# Tuning a minibinder against an Actinomycetota metallopeptidase family protein

The binder covered a mostly helical surface of its target, a metallopeptidase family protein from Actinomycetota. Leucines, prolines and aromatic side chains shared this surface with several polar and charged residues.

Target sequence: MRTEEFEEVIDRVLSELPPWVASLMDNVLIVAMDSPSPEDHKDAGREELLGEYVGVSLPDRAADYWGVLPDEIRLYRLAHLDLGLSRPETEEEIRRTLLHELGHYLGFSERRLHQLGWD

Starting sequence of the 76-residue binder: RQYNFTREEAARLLARMIREDDDVPPGAGPAELDTPEGRERARMLKRAYQALDSEEREEVFLALLAQMERRARRRR

Co-folded model of the target and the binder:
């Protein structure tokens, strides 16, 4: 799956979001990346991240949020390819990754997302 | 311009929006954000979501996931 195809899957998932969710999404970018930035991930561990949320979740935003750089939902292409899945299964994993990171934006911890079965 | 919801008011508003948006076609939403009415709706919904407690936010997230599953099945 090439970068353009990976981005098309992301766009398709975003187009499926209900309007009320789109109304909640403010100051957040959806970014397709090949891999995590080495500068942001110094820890040992060779575990591949499928995605990452960087920012202040919606419930935690205070009145002084104004002027803050956009939050990012990052989706990592090479990690998805390394799963070794079929094309339809890879597309479903991209969908699950996006919804998982959206969960962080909506105020859910990694532990809570795991408890809900969205890990 | 400012909205002050009780938890119960916020939960009812979001439940209603979730039901009303269940039948909206994919891609129909963002264009409305470029109008004064759309920006006002977005402010209202953001305030309602912020008024929820953690259990109510969980119900909203599960409702989102269910909506996404129903929309995906229609394409399959």
């Amino acid at each position: 799956m090439r970068t353009e195809e990976f981005e098309e899957v992301i766009d398709r998932v975003l187009s499926e979001l209900p309007p009320w969710v789109a109304s909640l999404m403010d100051n957040v970018l959806i970014v397709a990346m090949d891999s995590p930035s080495p500068e942001d991930h110094k820890d040992a561990g060779r575990e591949e991240l499928l995605g990452e949320y960087v920012g202040v979740s919606l419930p935690d935003r205070a009145a002084d949020y104004w002027g803050v750089l956009p939050d990012e939902i990052r989706l990592y292409r090479l990690a998805h390819l390394d799963l070794g899945l079929s094309r339809p299964e890879t597309e479903e994993e991209i969908r699950r990754t996006l919804l998982h990171e959206l969960g962080h934006y909506l105020g859910f911890s990694e532990r809570r997302l795991h408890q809900l079965g969205w890990d | 311009r400012q909205y002050n919801f009780t938890r119960e008011e916020a939960a009812r508003l979001l439940a209603r929006m979730i039901r009303e948006d269940d039948d909206v076609p994919p891609g129909a939403g963002p264009a409305e954000l470029d109008t004064p009415e759309g920006r006002e709706r977005a402010r209202m919904l953001k305030r309602a979501y912020q008024a929820l407690d953690s259990e109510e936010r969980e119900e909203v997230f599960l409702a989102l996931l269910a909506q996404m599953e129903r929309r995906a099945r229609r394409r399959r």

All structures and outcomes here are computed predictions, and none has been tested by experiment. Each trial mutated the running best, which at first was the starting design.

## 1. M17V

Binder Met17, in helix 1, only grazed target Trp20. Carrying M17V, the binder was predicted to bind more strongly, and it became the running best. Val17 settled against the tryptophan, suggesting that a compact, branched side chain fitted the ring better than a long, flexible one.

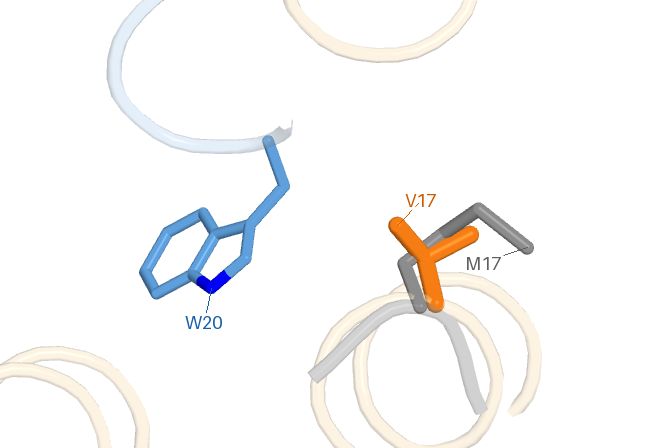
M17V beside target Trp20, with the old side chain gray, the new one orange and the target blue. Here and below, any dashes link polar atoms that lie close in one sampled model; only those that persist from model to model count as bonds in the text.

## 2. E55A+L65V

In binder helix 4, Glu55 had no lasting target contact, while Leu65 touched target Leu99 and Trp118. Against the running best, the pair was computed to be about equivalent and was not kept. Val65 reached only Trp118, so the Leu99 contact appeared dispensable at this position.

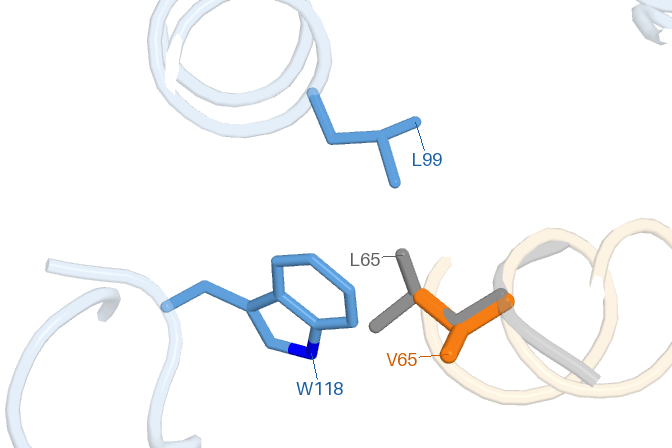
L65V with target Leu99 and Trp118.

## 3. D21F+R41F

Binder Asp21, in helix 1, lay against target Pro19 and Trp20 and hydrogen-bonded to the latter's backbone; binder Arg41, in helix 3, hydrogen-bonded to target Ser23. The mutations were predicted to be neutral and were set aside. Both phenylalanines packed against the same partners, perhaps replacing the lost hydrogen bonds with buried surface.

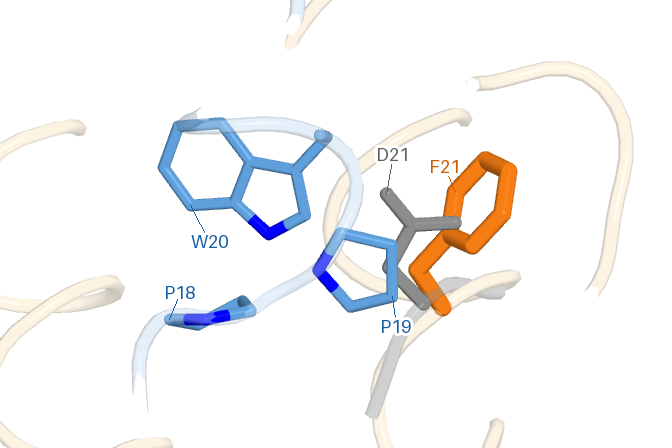
D21F with target Pro18, Pro19 and Trp20.

## 4. D21S+K46I

Binder Asp21 changed again, now with helix 3 Lys46, which touched target Leu24 and Leu58 and formed a salt bridge with target Asp26. With these mutations, the modelled interaction was far weaker, and both were discarded. No reliable bound arrangement emerged. Removing two polar anchors at once may have been responsible.

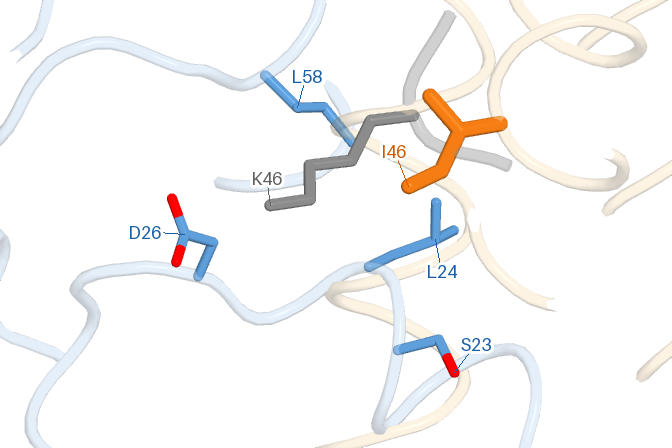
K46I, laid onto the earlier design's pose, with target Leu24, Asp26 and Leu58.

## 5. E32A

Binder Glu32, in helix 2, made no consistent contact with the target. Compared with the running best, E32A gave similar predicted binding and was not adopted. Alanine made no steady contact either, which probably explains the indifference.

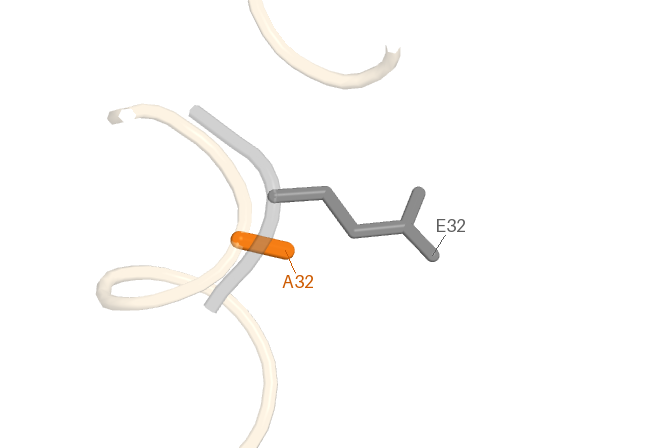
E32A, with no target residue near enough to draw.

## 6. L14M+P30L

Neither binder Leu14, in helix 1, nor Pro30, in helix 2, steadily engaged the target. Together, the mutations were predicted to benefit binding and were carried forward. Binder Met14 reached target Trp20, and binder Leu30 met the target's own Leu14. Either nonpolar contact could have outweighed the packing lost elsewhere.

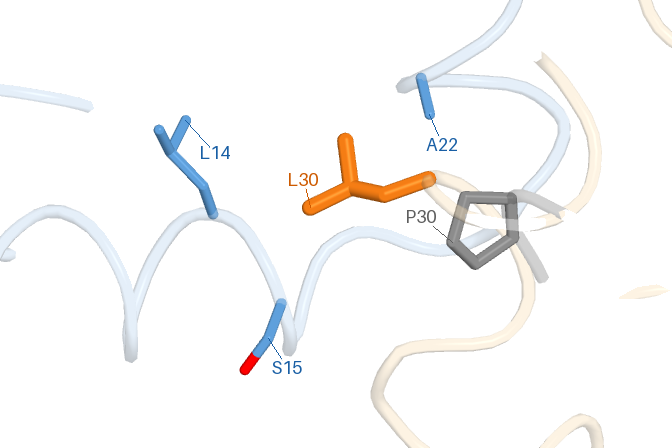
P30L with target Leu14, Ser15 and Ala22.

## 7. L45F+R75L

Binder Leu45, in helix 3, rested on target Trp20; binder Arg75, in helix 4, formed a salt bridge with target Glu16 near the like-charged target Arg12. The binder carrying both mutations had a far weaker predicted interaction and was dropped. Phe45 touched target Trp20 and Ser23, while Leu75 touched Glu16 without pairing charges. Crowding by the larger ring or loss of the salt bridge could have contributed.

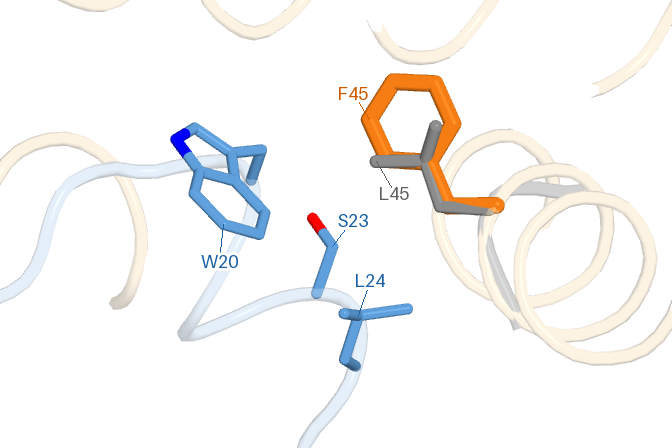
L45F with target Trp20, Ser23 and Leu24.

## 8. V17W

Binder Val17 sat against target Trp20. Relative to the running best, V17W was computed to bind more weakly, so valine stayed. The new tryptophan scarcely met the target's ring, much like the original methionine, supporting the idea that this position suited a compact side chain.

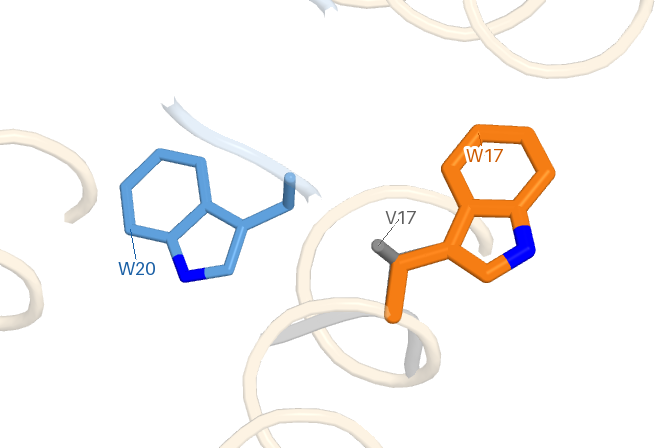
V17W with target Trp20.

## 9. I18L+V60T

Binder Ile18 and Val60 contacted target Trp20 from helices 1 and 4. The pair was predicted to be detrimental and was rejected. Both replacements still touched Trp20, so the contacts did not explain the result. Altered branching, or a hydroxyl in nonpolar surroundings, may have spoiled the fit.

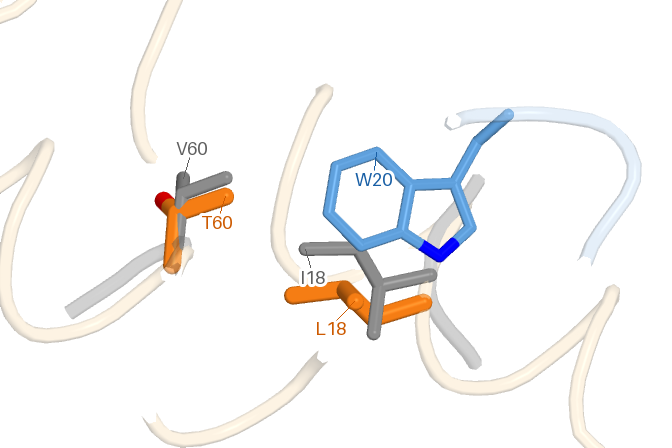
I18L+V60T with target Trp20.

## 10. R57V+Q67Y

In binder helix 4, Arg57 touched target Pro59, while Gln67 touched target Pro18 and hydrogen-bonded to target Trp20. Carrying R57V+Q67Y, the binder formed a weaker modelled interaction, and the running best stood. Val57 met target Phe108 instead, and Tyr67 kept Pro18 but lacked the hydrogen bond. These losses, or others around target Leu58, Arg61 and Leu116, plausibly mattered.

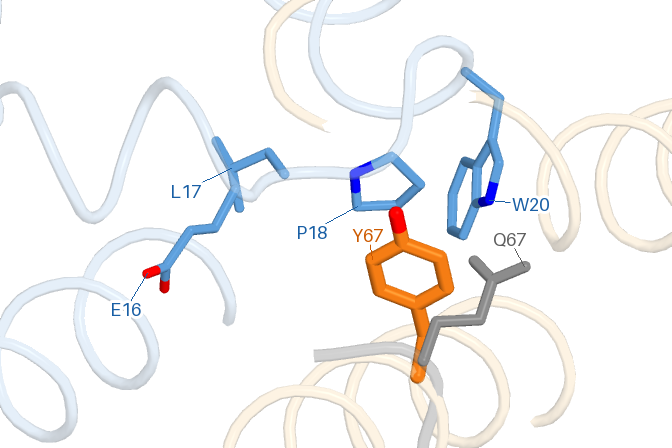
Q67Y with target Glu16, Leu17, Pro18 and Trp20.

## 11. S54D

Binder Ser54, in helix 4, had no stable partner on the target. Set against the running best, S54D was roughly equivalent in predicted binding and was left out. Aspartate found no partner either, so its charge apparently added little.

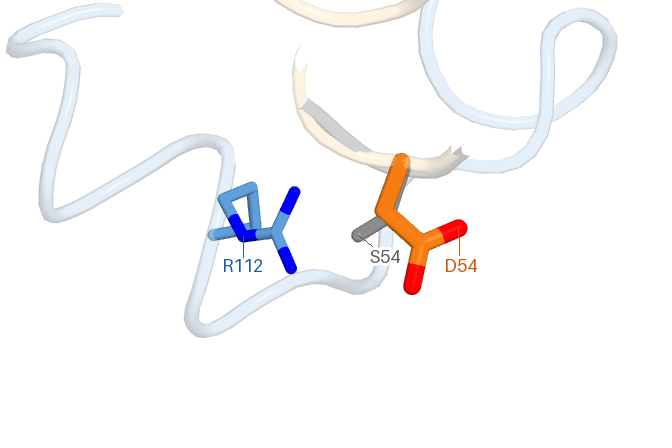
S54D with target Arg112.

## 12. R57E+R71T

Binder Arg57 lay on target Pro59; farther along helix 4, Arg71 touched target Glu16 and Pro18 and hydrogen-bonded to the Glu16 backbone. The mutations were predicted to harm binding severely and were discarded. The binder could not be placed with confidence. Shorter side chains may have lacked the necessary reach, and losing positive charge may have been unfavorable against this acidic target.

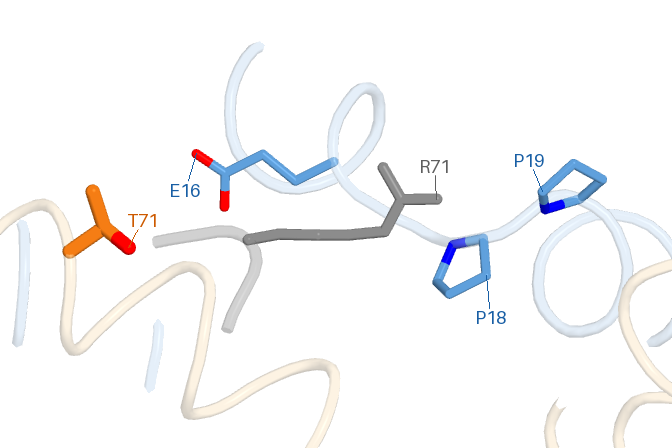
R71T, laid onto the earlier design's pose, with target Glu16, Pro18 and Pro19.

## 13. P26L+D34N

Binder Pro26, in a loop, just brushed target Ser15, and binder Asp34, in helix 2, had no regular contact. With both mutations, the binder formed a stronger predicted interaction and became the running best. Leu26 packed against Ser15, while Asn34 remained unengaged. Other contacts came and went, including the loss of binder Gly27's backbone hydrogen bond to Ser15. Better loop packing is one possible cause, though neither mutation was tested alone.

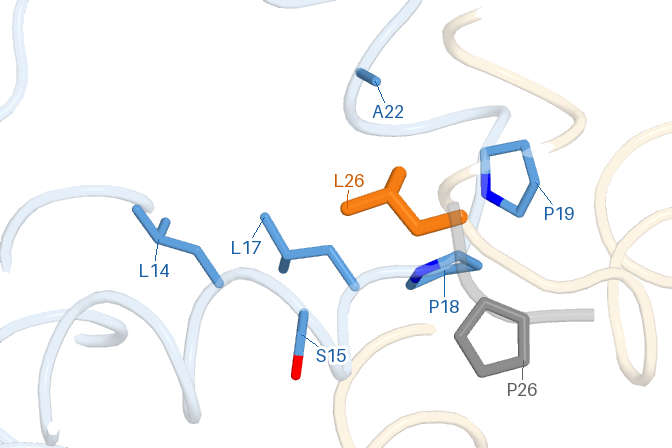
P26L, with the old binder laid onto the new pose, near target Ser15, Pro19 and Ala22.

## 14. I18G+Y49E

Binder Ile18 touched target Trp20. Binder Tyr49, in helix 3, lay among target Leu24, Leu58, Pro59 and Leu106 and hydrogen-bonded to the Leu106 backbone. Versus the running best, predicted binding was far weaker, and the pair was dropped. No trustworthy pose remained. Glycine presumably left a gap, while glutamate would have brought charge into a nonpolar patch.

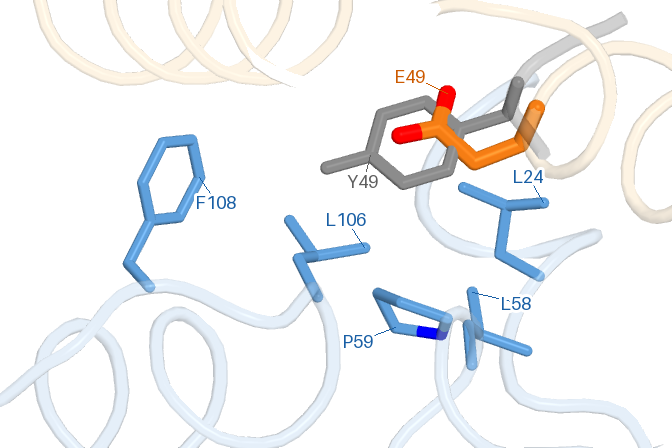
Y49E with target Leu24, Leu58, Pro59 and Leu106.

## 15. V24A+L64M

Binder Val24, in a loop, touched target Pro19; binder Leu64, in helix 4, touched target Pro18, Trp20 and Val21. The mutations were predicted to improve binding and were kept. Ala24 retained Pro19, while Met64 exchanged Pro18 for target Leu102, and binder Gly27 regained its hydrogen bond. Methionine's reach or a less crowded loop may have helped.

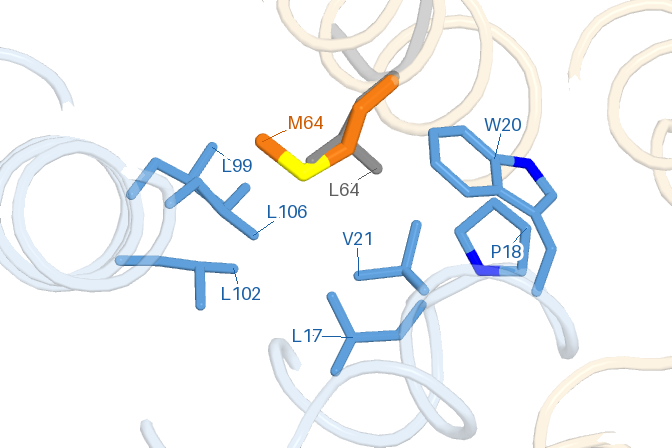
L64M with target Pro18, Trp20, Val21 and Leu102.

## 16. Q50V+R75H

Binder Gln50, in helix 3, touched target Leu58 and hydrogen-bonded to its backbone, while binder Arg75 paired with target Glu16 beside target Arg12. Carrying Q50V+R75H, the binder roughly matched the running best in predicted binding and did not replace it. Val50 kept only the packing, and His75 disengaged. The salt bridge thus seemed expendable, which casts some suspicion on L45F in trial 7.

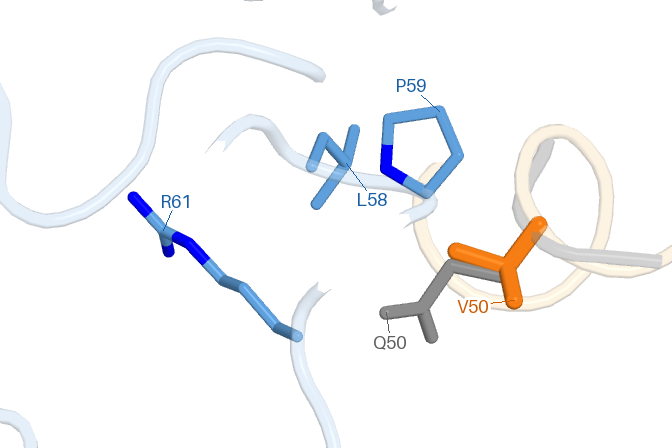
Q50V with target Leu58, Pro59 and Arg61.

## 17. L26N+K46F

Binder Leu26 by now only skimmed target Ser15 and Glu16, while binder Lys46 touched target Leu24 and paired with target Asp26. Next to the running best, the variant was computed to bind more weakly and was rejected. Binder Asn26 packed against Ser15 and Glu16, and Phe46 against target Asp26 and Leu58. As in trial 4, depriving the aspartate of its positive partner may have been costly.

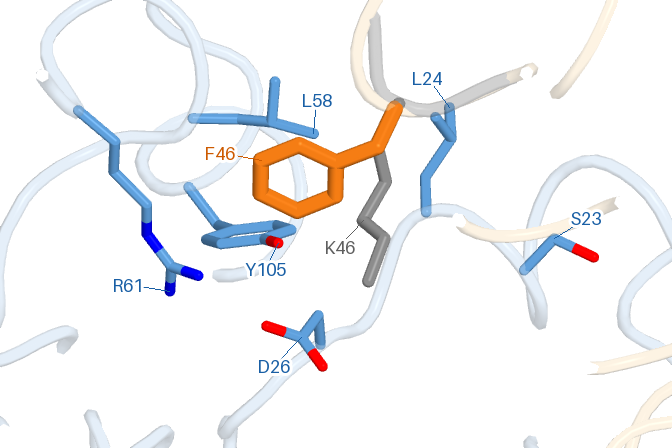
K46F with target Leu24, Asp26 and Leu58.

## 18. M14N+A42H

Binder Met14 rested on target Trp20, and binder Ala42, in helix 3, on target Ser23. The pair was predicted to be highly detrimental and was discarded. Asn14 lost its contact, whereas His42 touched target Ala22 and hydrogen-bonded to Ser23. Binder Leu26 gained packing, but binder Asp21 and Gly27 lost their hydrogen bonds. Poorer cover for Trp20, or displacement by the bulky histidine, probably outweighed the gains.

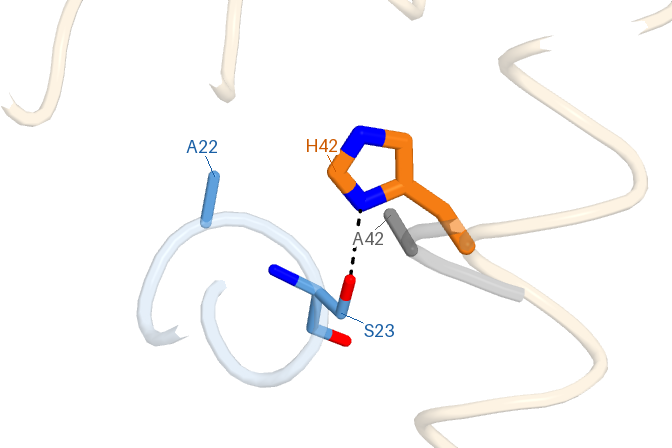
A42H with target Ala22 and Ser23.

## 19. V60G+F61V

In binder helix 4, Val60 touched target Trp20, and Phe61 spanned target Gly103, Phe108, Leu113 and Leu116. With V60G+F61V, the modelled interaction was far weaker, and neither mutation was kept. The binder's placement became uncertain. Shrinking both side chains likely hollowed out the nonpolar interface, and glycine may also have destabilized the helix.

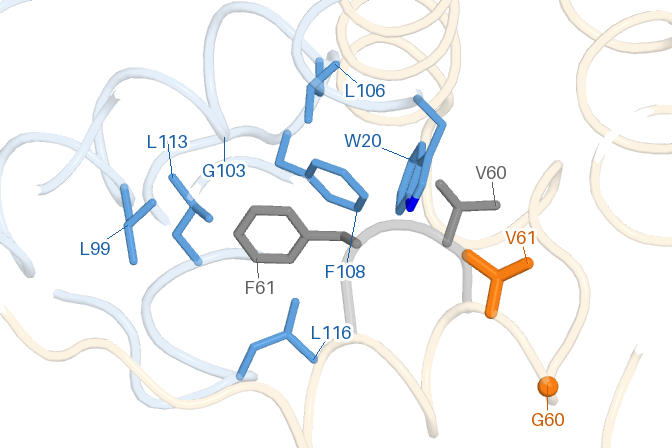
V60G+F61V, laid onto the earlier design's pose, with target Trp20, Phe108, Leu113 and Leu116.

## The final design

The overall best came from trial 15 and carried L14M+M17V+V24A+P26L+P30L+D34N+L64M. It was predicted to bind far better than the starting design, with a confidently modelled interface.

Final sequence: RQYNFTREEAARLMARVIREDDDAPLGAGLAELNTPEGRERARMLKRAYQALDSEEREEVFLAMLAQMERRARRRR

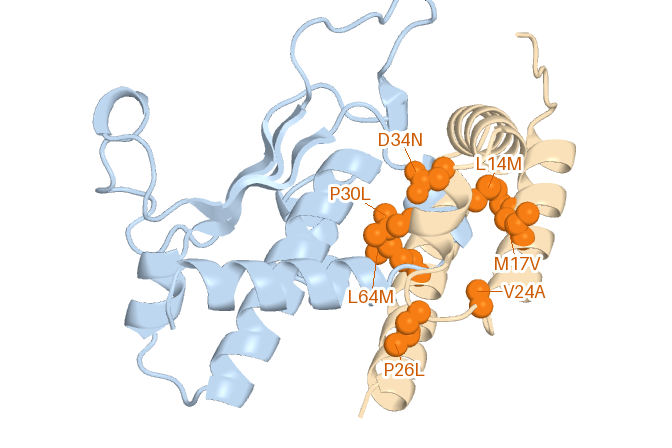
The final complex, with the target pale blue, the binder pale orange and the side chains that differ from the start as orange spheres.

## What this target wants from a binder

The predictions favored a nonpolar enclosure for target Trp20, built from binder Met14, Val17, Ile18, Leu45, Val60 and Met64, with a hydrogen bond from Gln67. The clearest preference was for compact valine at position 17; the others were inferred from paired mutations.

They also favored keeping the aromatic binder residues Tyr49 and Phe61 on the target's leucine-rich patches, a positive charge at binder position 46 opposite target Asp26, and long arginines at binder positions 57 and 71. Binder positions 32, 50, 54, 55 and 65 tolerated the substitutions tried.

The predictions disfavored variants that added bulk at binder positions 17, 42 or 45, put polar or charged side chains at 14, 49 or 60, or trimmed 18, 60 or 61. Extra contacts alone did not ensure better predicted binding, so a new side chain is best judged by what it displaces as well as by what it touches.